# A minibinder at the strands and helix of a DUF5753 protein

The target, a DUF5753 domain-containing protein from Actinophytocola: MEPQMIWDVPVVDGLNRQRSLVVTVSDGRVAVLPPPGEGFYLPSQSIWQLHEAIRAAALVAAGMDRAAAQPTRIAR

The starting design, a 71-residue minibinder: SPEETMRRFLQDNFRVKIRSNNDLRAFIGVPPAPPDTPIELSLERAAALLELLEAIGSRSEEIEAALAAAQ

Here is the predicted structure of the unmutated complex.
């Protein structure tokens, strides 16, 4: 099965409903997908969840980018 | 209780408030884009965002600890 490439971070929209901010990895970069609509808050508890999601995604992306950038030659 | 009210007030005043999708892009350090466009971060931008999130999170914990100690 696929490794973890998607992290959901709880946020609160302008109507006080719980939504998700999605963090993912694509093409060796970290992508952030905001919830639909306008405006949201990141509650203090979600700040650490977002931090961990960005850190985990960045480590995965860095591994992909390093592999793509480092093979000077795939000769052997 | 008045203690719970103060706690929630302080927590609410130390949230990251994002007023629009382009406001989120500015917070993260990327240019504006149409709605529903994924925001992509270079690894350098992601590292800078991690430093910002650490500072915000640590400030929130300091406030919460001060409230708990006052109880």
């Amino acid at each position: 099965m696929e490794p973890q490439m998607i992290w959901d971070v709880p946020v609160v929209d302008g109507l006080n409903r719980q939504r998700s901010l999605v963090v993912t990895v694509s093409d060796g970069r970290v992508a952030v997908l905001p919830p639909p609509g306008e405006g949201f808050y990141l509650p203090s508890q979600s700040i650490w969840q977002l931090h961990e999601a960005i850190r985990a995604a960045a480590l995965v992306a860095a591994g992909m980018d390093r592999a793509a950038a480092q093979p000077t030659r795939i000769a052997r | 209780s008045p203690e719970e009210t103060m706690r929630r007030f302080l927590q609410d005043n130390f949230r990251v408030k994002i007023r629009s999708n382009n406001d989120l892009r500015a917070f993260i350090g990327v240019p504006p884009a149409p709605p529903d466009t994924p925001i992509e971060l270079s690894l350098e931008r992601a590292a800078a965002l991690l430093e910002l999130l650490e500072a915000i999170g640590s400030r929130s914990e300091e406030i919460e600890a001060a409230l708990a100690a006052a109880q």

The site combined exposed strand edges with a helix face. The binder's first strand made backbone hydrogen bonds from Val16 and Ile18 to target Leu42 and Phe40. Its second strand bonded likewise, from Ile39 and Leu41 to target Val32 and Val30. The binder's second helix approached the target loop at Pro34, while its third lay along the target helix, over Ile47, Trp48, His51, Ile54, Ala58 and Ala62.

All structures and binding effects described here were predicted by computation, and none was measured. Each mutant was made by swapping binder residues in the running best, then compared with it.

## The helix ends and the paired strands

E64V, in the third helix, left the score about level, and the starting design remained the running best. Glu64 had only grazed target Ser44, and valine found no lasting partner. Some packing against target Val32, Leu42 and Ile47 disappeared elsewhere without evident cost.

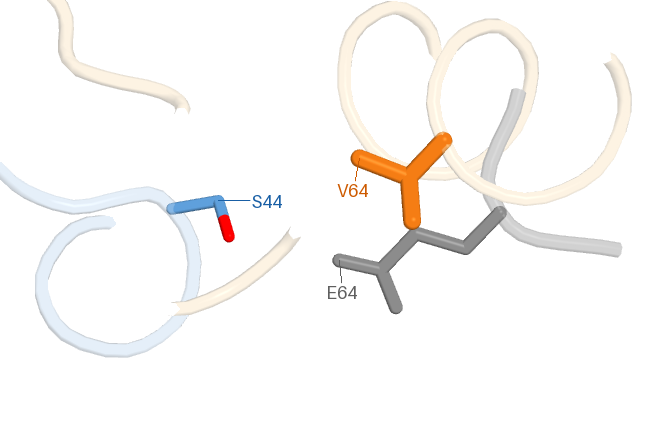
E64V beside target Ser44, with the old side chain gray, the new one orange and target residues blue. Throughout, dashed lines are the polar contacts of just the one model drawn; some don't hold up in repeat predictions, and the text doesn't count them.

N21R, in the second helix, was superior by the score and became the running best. Where asparagine had scarcely reached target Pro34, arginine rested against it. Its long aliphatic stem probably offered the proline ring a better surface, although packing also shifted nearby, toward target Ala31 and away from Val32.

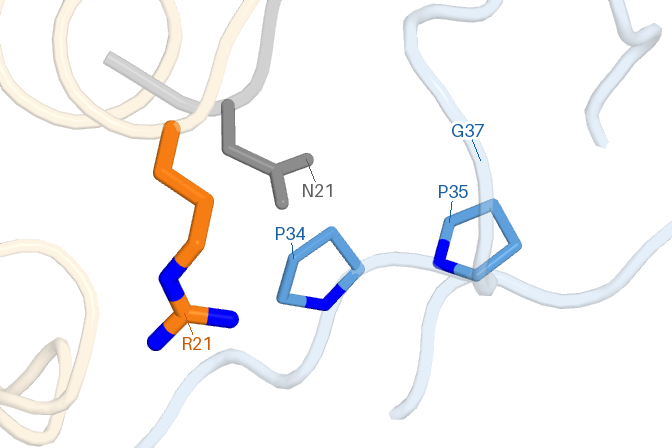
N21R with target Pro34, Pro35 and Gly37.

K17E and L41D, one in each strand, gave a mutant far inferior by the score. Lys17 had lain against target Tyr41, and Leu41 had both packed and hydrogen-bonded with target Val30. The mutant could not be placed reliably. Burying a carboxylate beside valine was a plausible cause, but the charge reversal at position 17 may also have contributed.

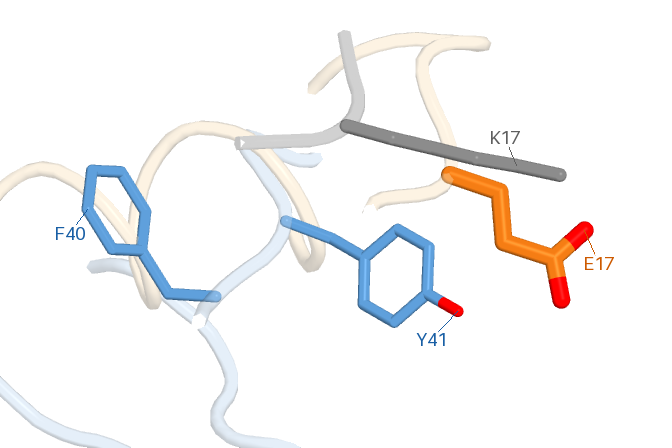
K17E near target Phe40 and Tyr41, with the mutant overlaid on the earlier design's pose.

With I18F, in the first strand, the score hardly moved, and isoleucine was retained. Phenylalanine preserved the backbone bond and packing with target Phe40 and also reached target Leu42. There was evidently room for a ring, but no reward for it.

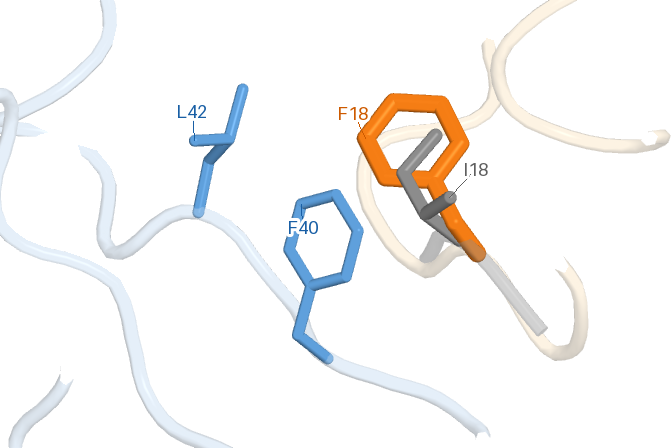
I18F with target Phe40 and Leu42.

E40P, in the second strand, proved far inferior by the score. Glu40 had formed a salt bridge with target Arg29 and leaned on target Ala31, whereas the proline mutant had no dependable pose. Proline removes the charge, lacks an amide hydrogen and constrains the backbone, so it probably disturbed the strand pairing as well as the ion pair.

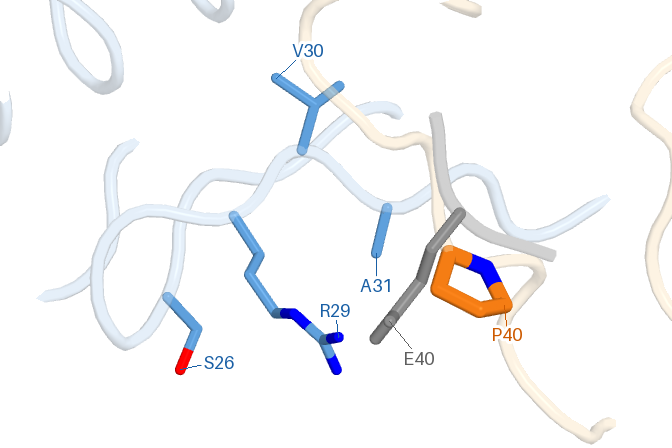
E40P with target Ser26, Arg29, Val30 and Ala31.

## Around target Trp48 and Val32

The third-helix swap S58R was superior by the score and was carried forward. Serine had merely brushed target Trp48, while arginine packed against it. The broad indole ring suits a long, positively charged side chain, which may explain the gain.

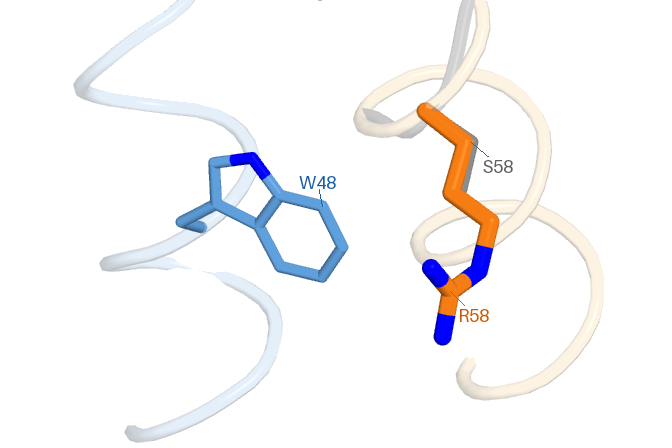
S58R beside target Trp48.

I39Y, in the second strand, was inferior by the score. Tyrosine kept isoleucine's backbone bond to target Val32 and its contact with target Pro34, and added packing against Val32. These contacts did not explain the decline.

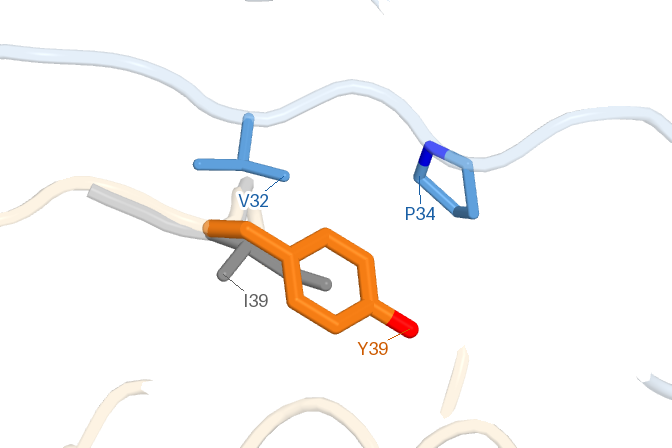
I39Y with target Val32 and Pro34.

F14G, in the loop before the first strand, and G57F, in the third helix, were together far superior by the score and gave the new running best. Phe14 had held no stable contact, and its replacement only skimmed target Leu42 and Ile47. Gly57 had hardly met target Ile47 and Trp48, but Phe57 settled against target Ser44 and Trp48, while binder Glu54 and Arg58 ceased to pack on that tryptophan. Binder Gln11, Arg15 and Ser60 gained contacts with target Tyr41, Pro43 and Ser44, respectively. An aromatic ring filling empty space was an attractive explanation, but a more flexible loop could also have helped, and neither swap was tested alone.

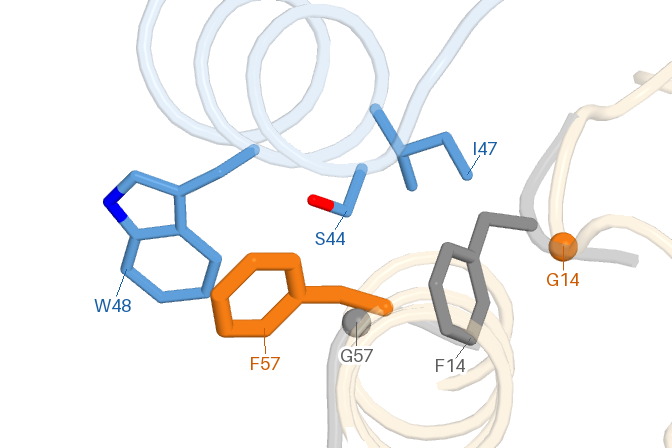
G57F and F14G with target Ser44, Ile47 and Trp48.

The mutant combining I39R with F57Y was far inferior by the score. Ile39 had covered target Val32 and Pro34, and Phe57 target Ser44 and Trp48, but now no credible complex emerged. Both swaps brought polar groups to largely nonpolar contacts. The charge at position 39 seemed the harsher change, though its share could not be separated.

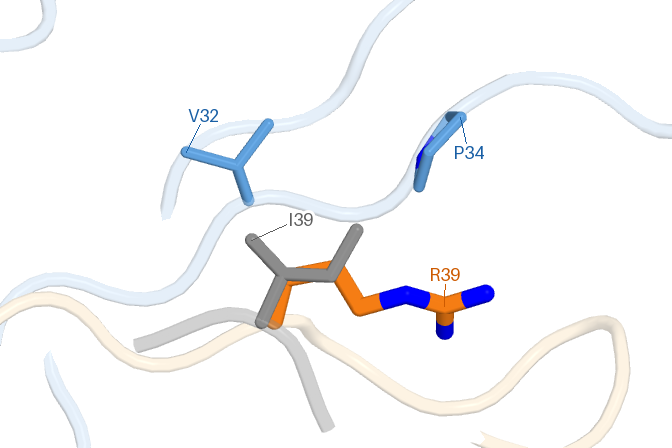
I39R with target Val32 and Pro34.

E61K reversed a charge on the third helix, scored about the same and was not kept. Lysine lay against target Ser44, which glutamate had only grazed. The position appeared to have little preference for either charge.

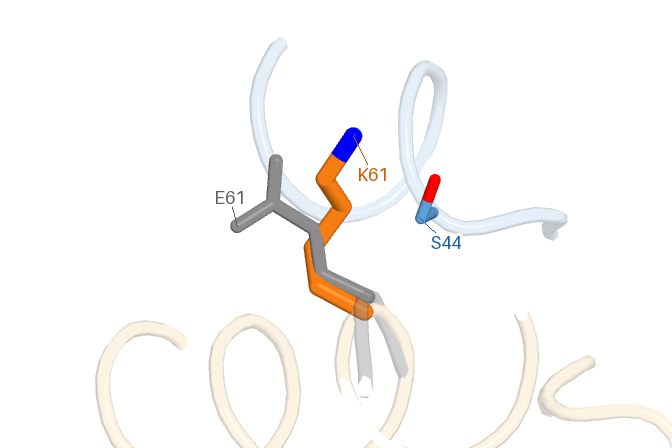
E61K beside target Ser44.

## Target Phe40, Tyr41 and the long helix face

L24K, in the second helix, came out far inferior by the score. Leucine had nestled against target Pro34 and Phe40, whereas lysine held no consistent contact. The binder shifted, and its Gln11 and Arg15 lost their packing on target Tyr41. New contacts elsewhere did not compensate, suggesting that this hydrophobic patch helped to set the binder's orientation.

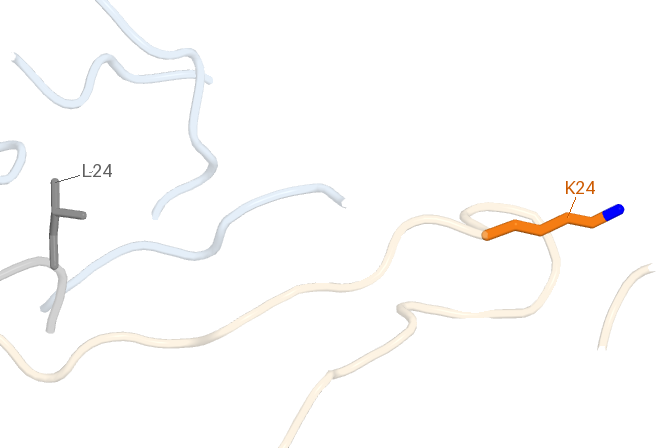
L24K, with the old binder overlaid on the new pose and no target residue near enough to draw.

The loop swap R15W made no appreciable difference to the score, so arginine stayed. Tryptophan covered the same target residues, Tyr41, Leu42 and Pro43, and extended to target Val12. A large packing surface apparently served here with or without a charge.

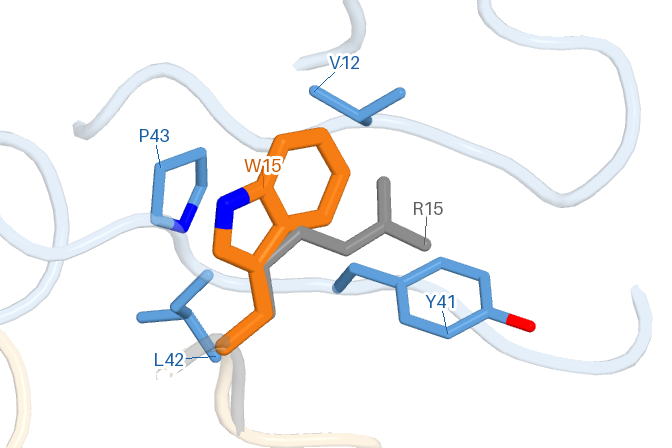
R15W with target Val12, Tyr41, Leu42 and Pro43.

L43M and L53A, both in the third helix, were jointly far inferior by the score. Methionine kept leucine's contact with target Ala62 but exchanged target Ala58 for Asp65. Alanine at position 53 still met target His51 but no longer reached Leu50, and contacts around the binder's first strand rearranged. A hollow left at position 53 or a poorer fit at position 43 could have accounted for the loss.

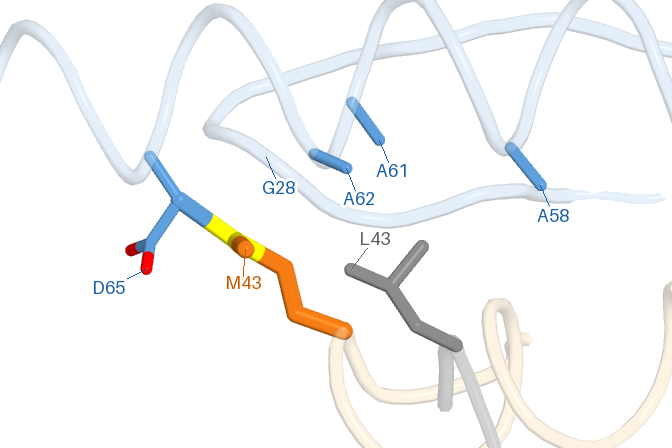
L43M with target Gly28, Ala58, Ala61, Ala62 and Asp65.

Placing two tyrosines in the loop, G14Y and R15Y, gave a mutant inferior by the score. Like glycine, Tyr14 made only glancing contacts, and Tyr15 retained target Tyr41 and Pro43 but lost Leu42. Binder Phe57 and Ser60 also came away from target Ser44. The loop may have lost useful flexibility, though either swap could have been responsible.

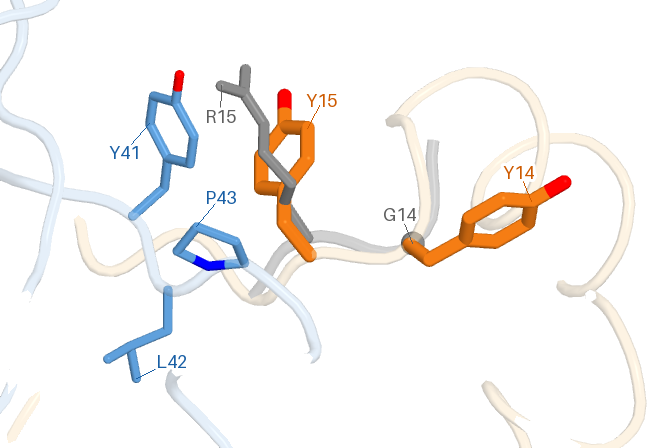
R15Y and G14Y with target Tyr41, Leu42 and Pro43.

L50G, in the third helix, scored about level with the running best and was not adopted. Leucine had spanned target His51, Ile54 and Arg55, while glycine barely reached His51. Losing that surface would ordinarily be expected to weaken binding, and the contacts did not explain the tolerance.

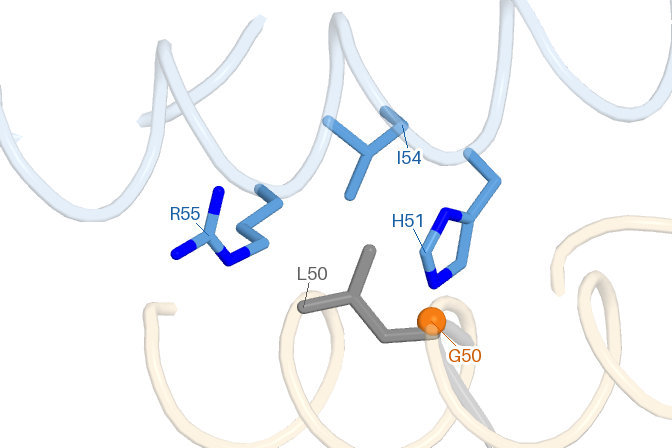
L50G with target His51, Ile54 and Arg55.

R15M with L43W was far inferior by the score. Met15 held target Tyr41 and Pro43 but not Leu42, and Trp43 met target Ala58 and Ala62, as leucine had. Other contacts were reshuffled: binder Lys17 gained a hydrogen bond to target Tyr41, while binder Ile39 and Phe57 lost target Pro34 and Ser44, respectively. The bulky indole may have unsettled the fit, but its effect was not isolated.

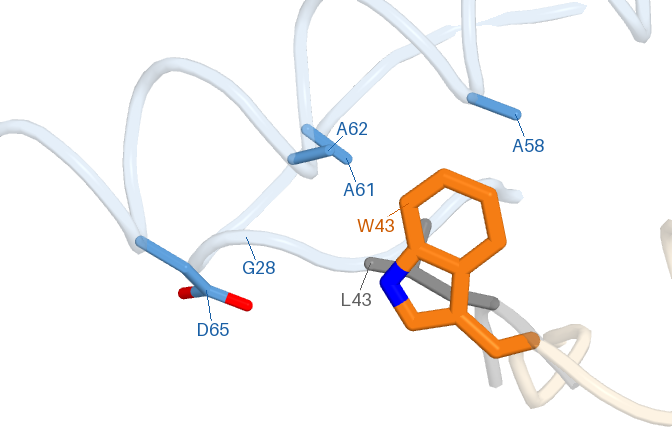
L43W with target Gly28, Ala58, Ala61, Ala62 and Asp65.

## The target's proline loop and alanine patch

R21M and E54S together left the score essentially unchanged, and neither was retained. Methionine rested on target Pro34 as arginine had, consistent with length mattering more than charge at position 21. Ser54, like the glutamate it replaced, only brushed target Trp48 and His51.

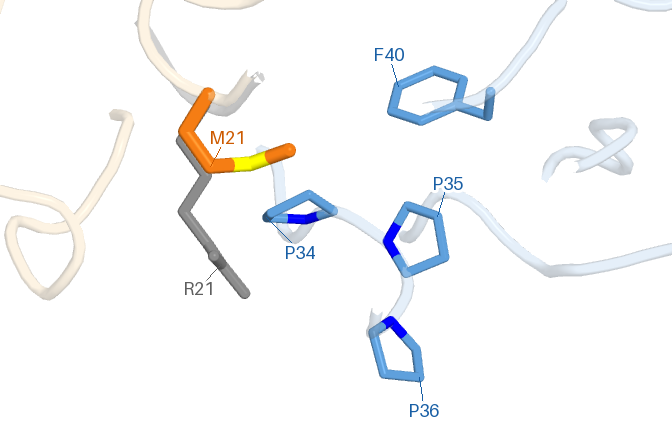
R21M with target Pro34, Pro35, Pro36 and Phe40.

I39M was neither superior nor inferior by the score, and the running best stood. Methionine reproduced the backbone bond to target Val32 and the packing against Val32 and Pro34. Set beside the tyrosine and arginine mutants, this suggested a preference for nonpolar, nonaromatic side chains.

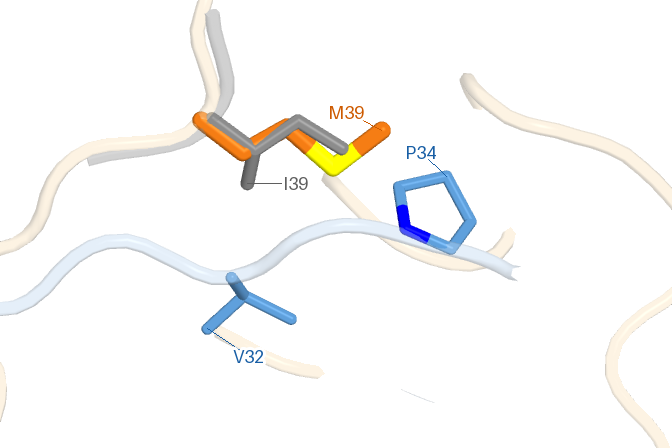
I39M with target Val32 and Pro34.

L43I scored much like the running best and was set aside. Its packing moved from target Ala58 and Ala62 to Ala61 and Ala62, and binder Leu24 lost contact with target Phe40. The shallow alanine patch seemed to accept either branched isomer.

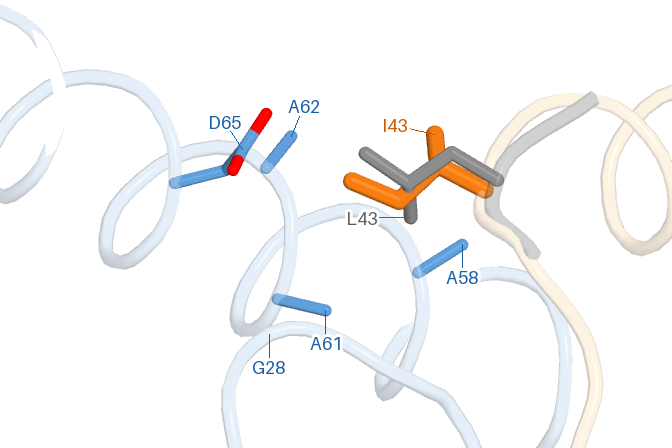
L43I with target Gly28, Ala58, Ala61, Ala62 and Asp65.

## The whole interface

The best design overall carried F14G, N21R, G57F and S58R. It was far superior to the start by the score, and its interface was predicted with confidence.

Its sequence: SPEETMRRFLQDNGRVKIRSRNDLRAFIGVPPAPPDTPIELSLERAAALLELLEAIFRRSEEIEAALAAAQ

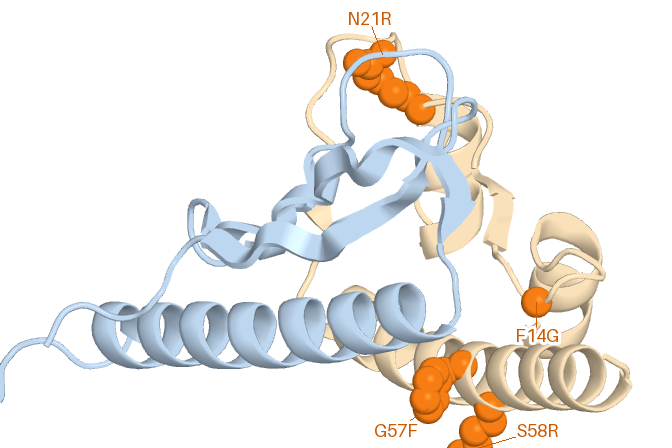
The final complex, with the target pale blue, the binder pale orange and side chains that differ from the start as orange spheres.

The predictions favored a binder that paired with both target strands, through the backbones of Val16 and Ile18 and of Ile39 and Leu41, with Glu40 facing target Arg29. They favored aliphatic side chains at binder positions 24 and 39, and a long one at position 21, around target Val32, Pro34 and Phe40. Along the target helix, the preferred arrangement placed leucine or isoleucine at binder position 43 and kept Leu53 against target Leu50. Covering target Trp48 was also favored, first with Arg58 and then with Phe57 in combination with Gly14.

The predictions disfavored proline at binder position 40, lysine at 24 and tyrosine at 39. Paired swaps argued less directly against charge at 39 or 41, larger side chains at 43, alanine at 53 and twin tyrosines at 14 and 15. Positions 15, 18, 50, 61 and 64 tolerated the single swaps tried, and added contact alone did not reliably improve predicted binding.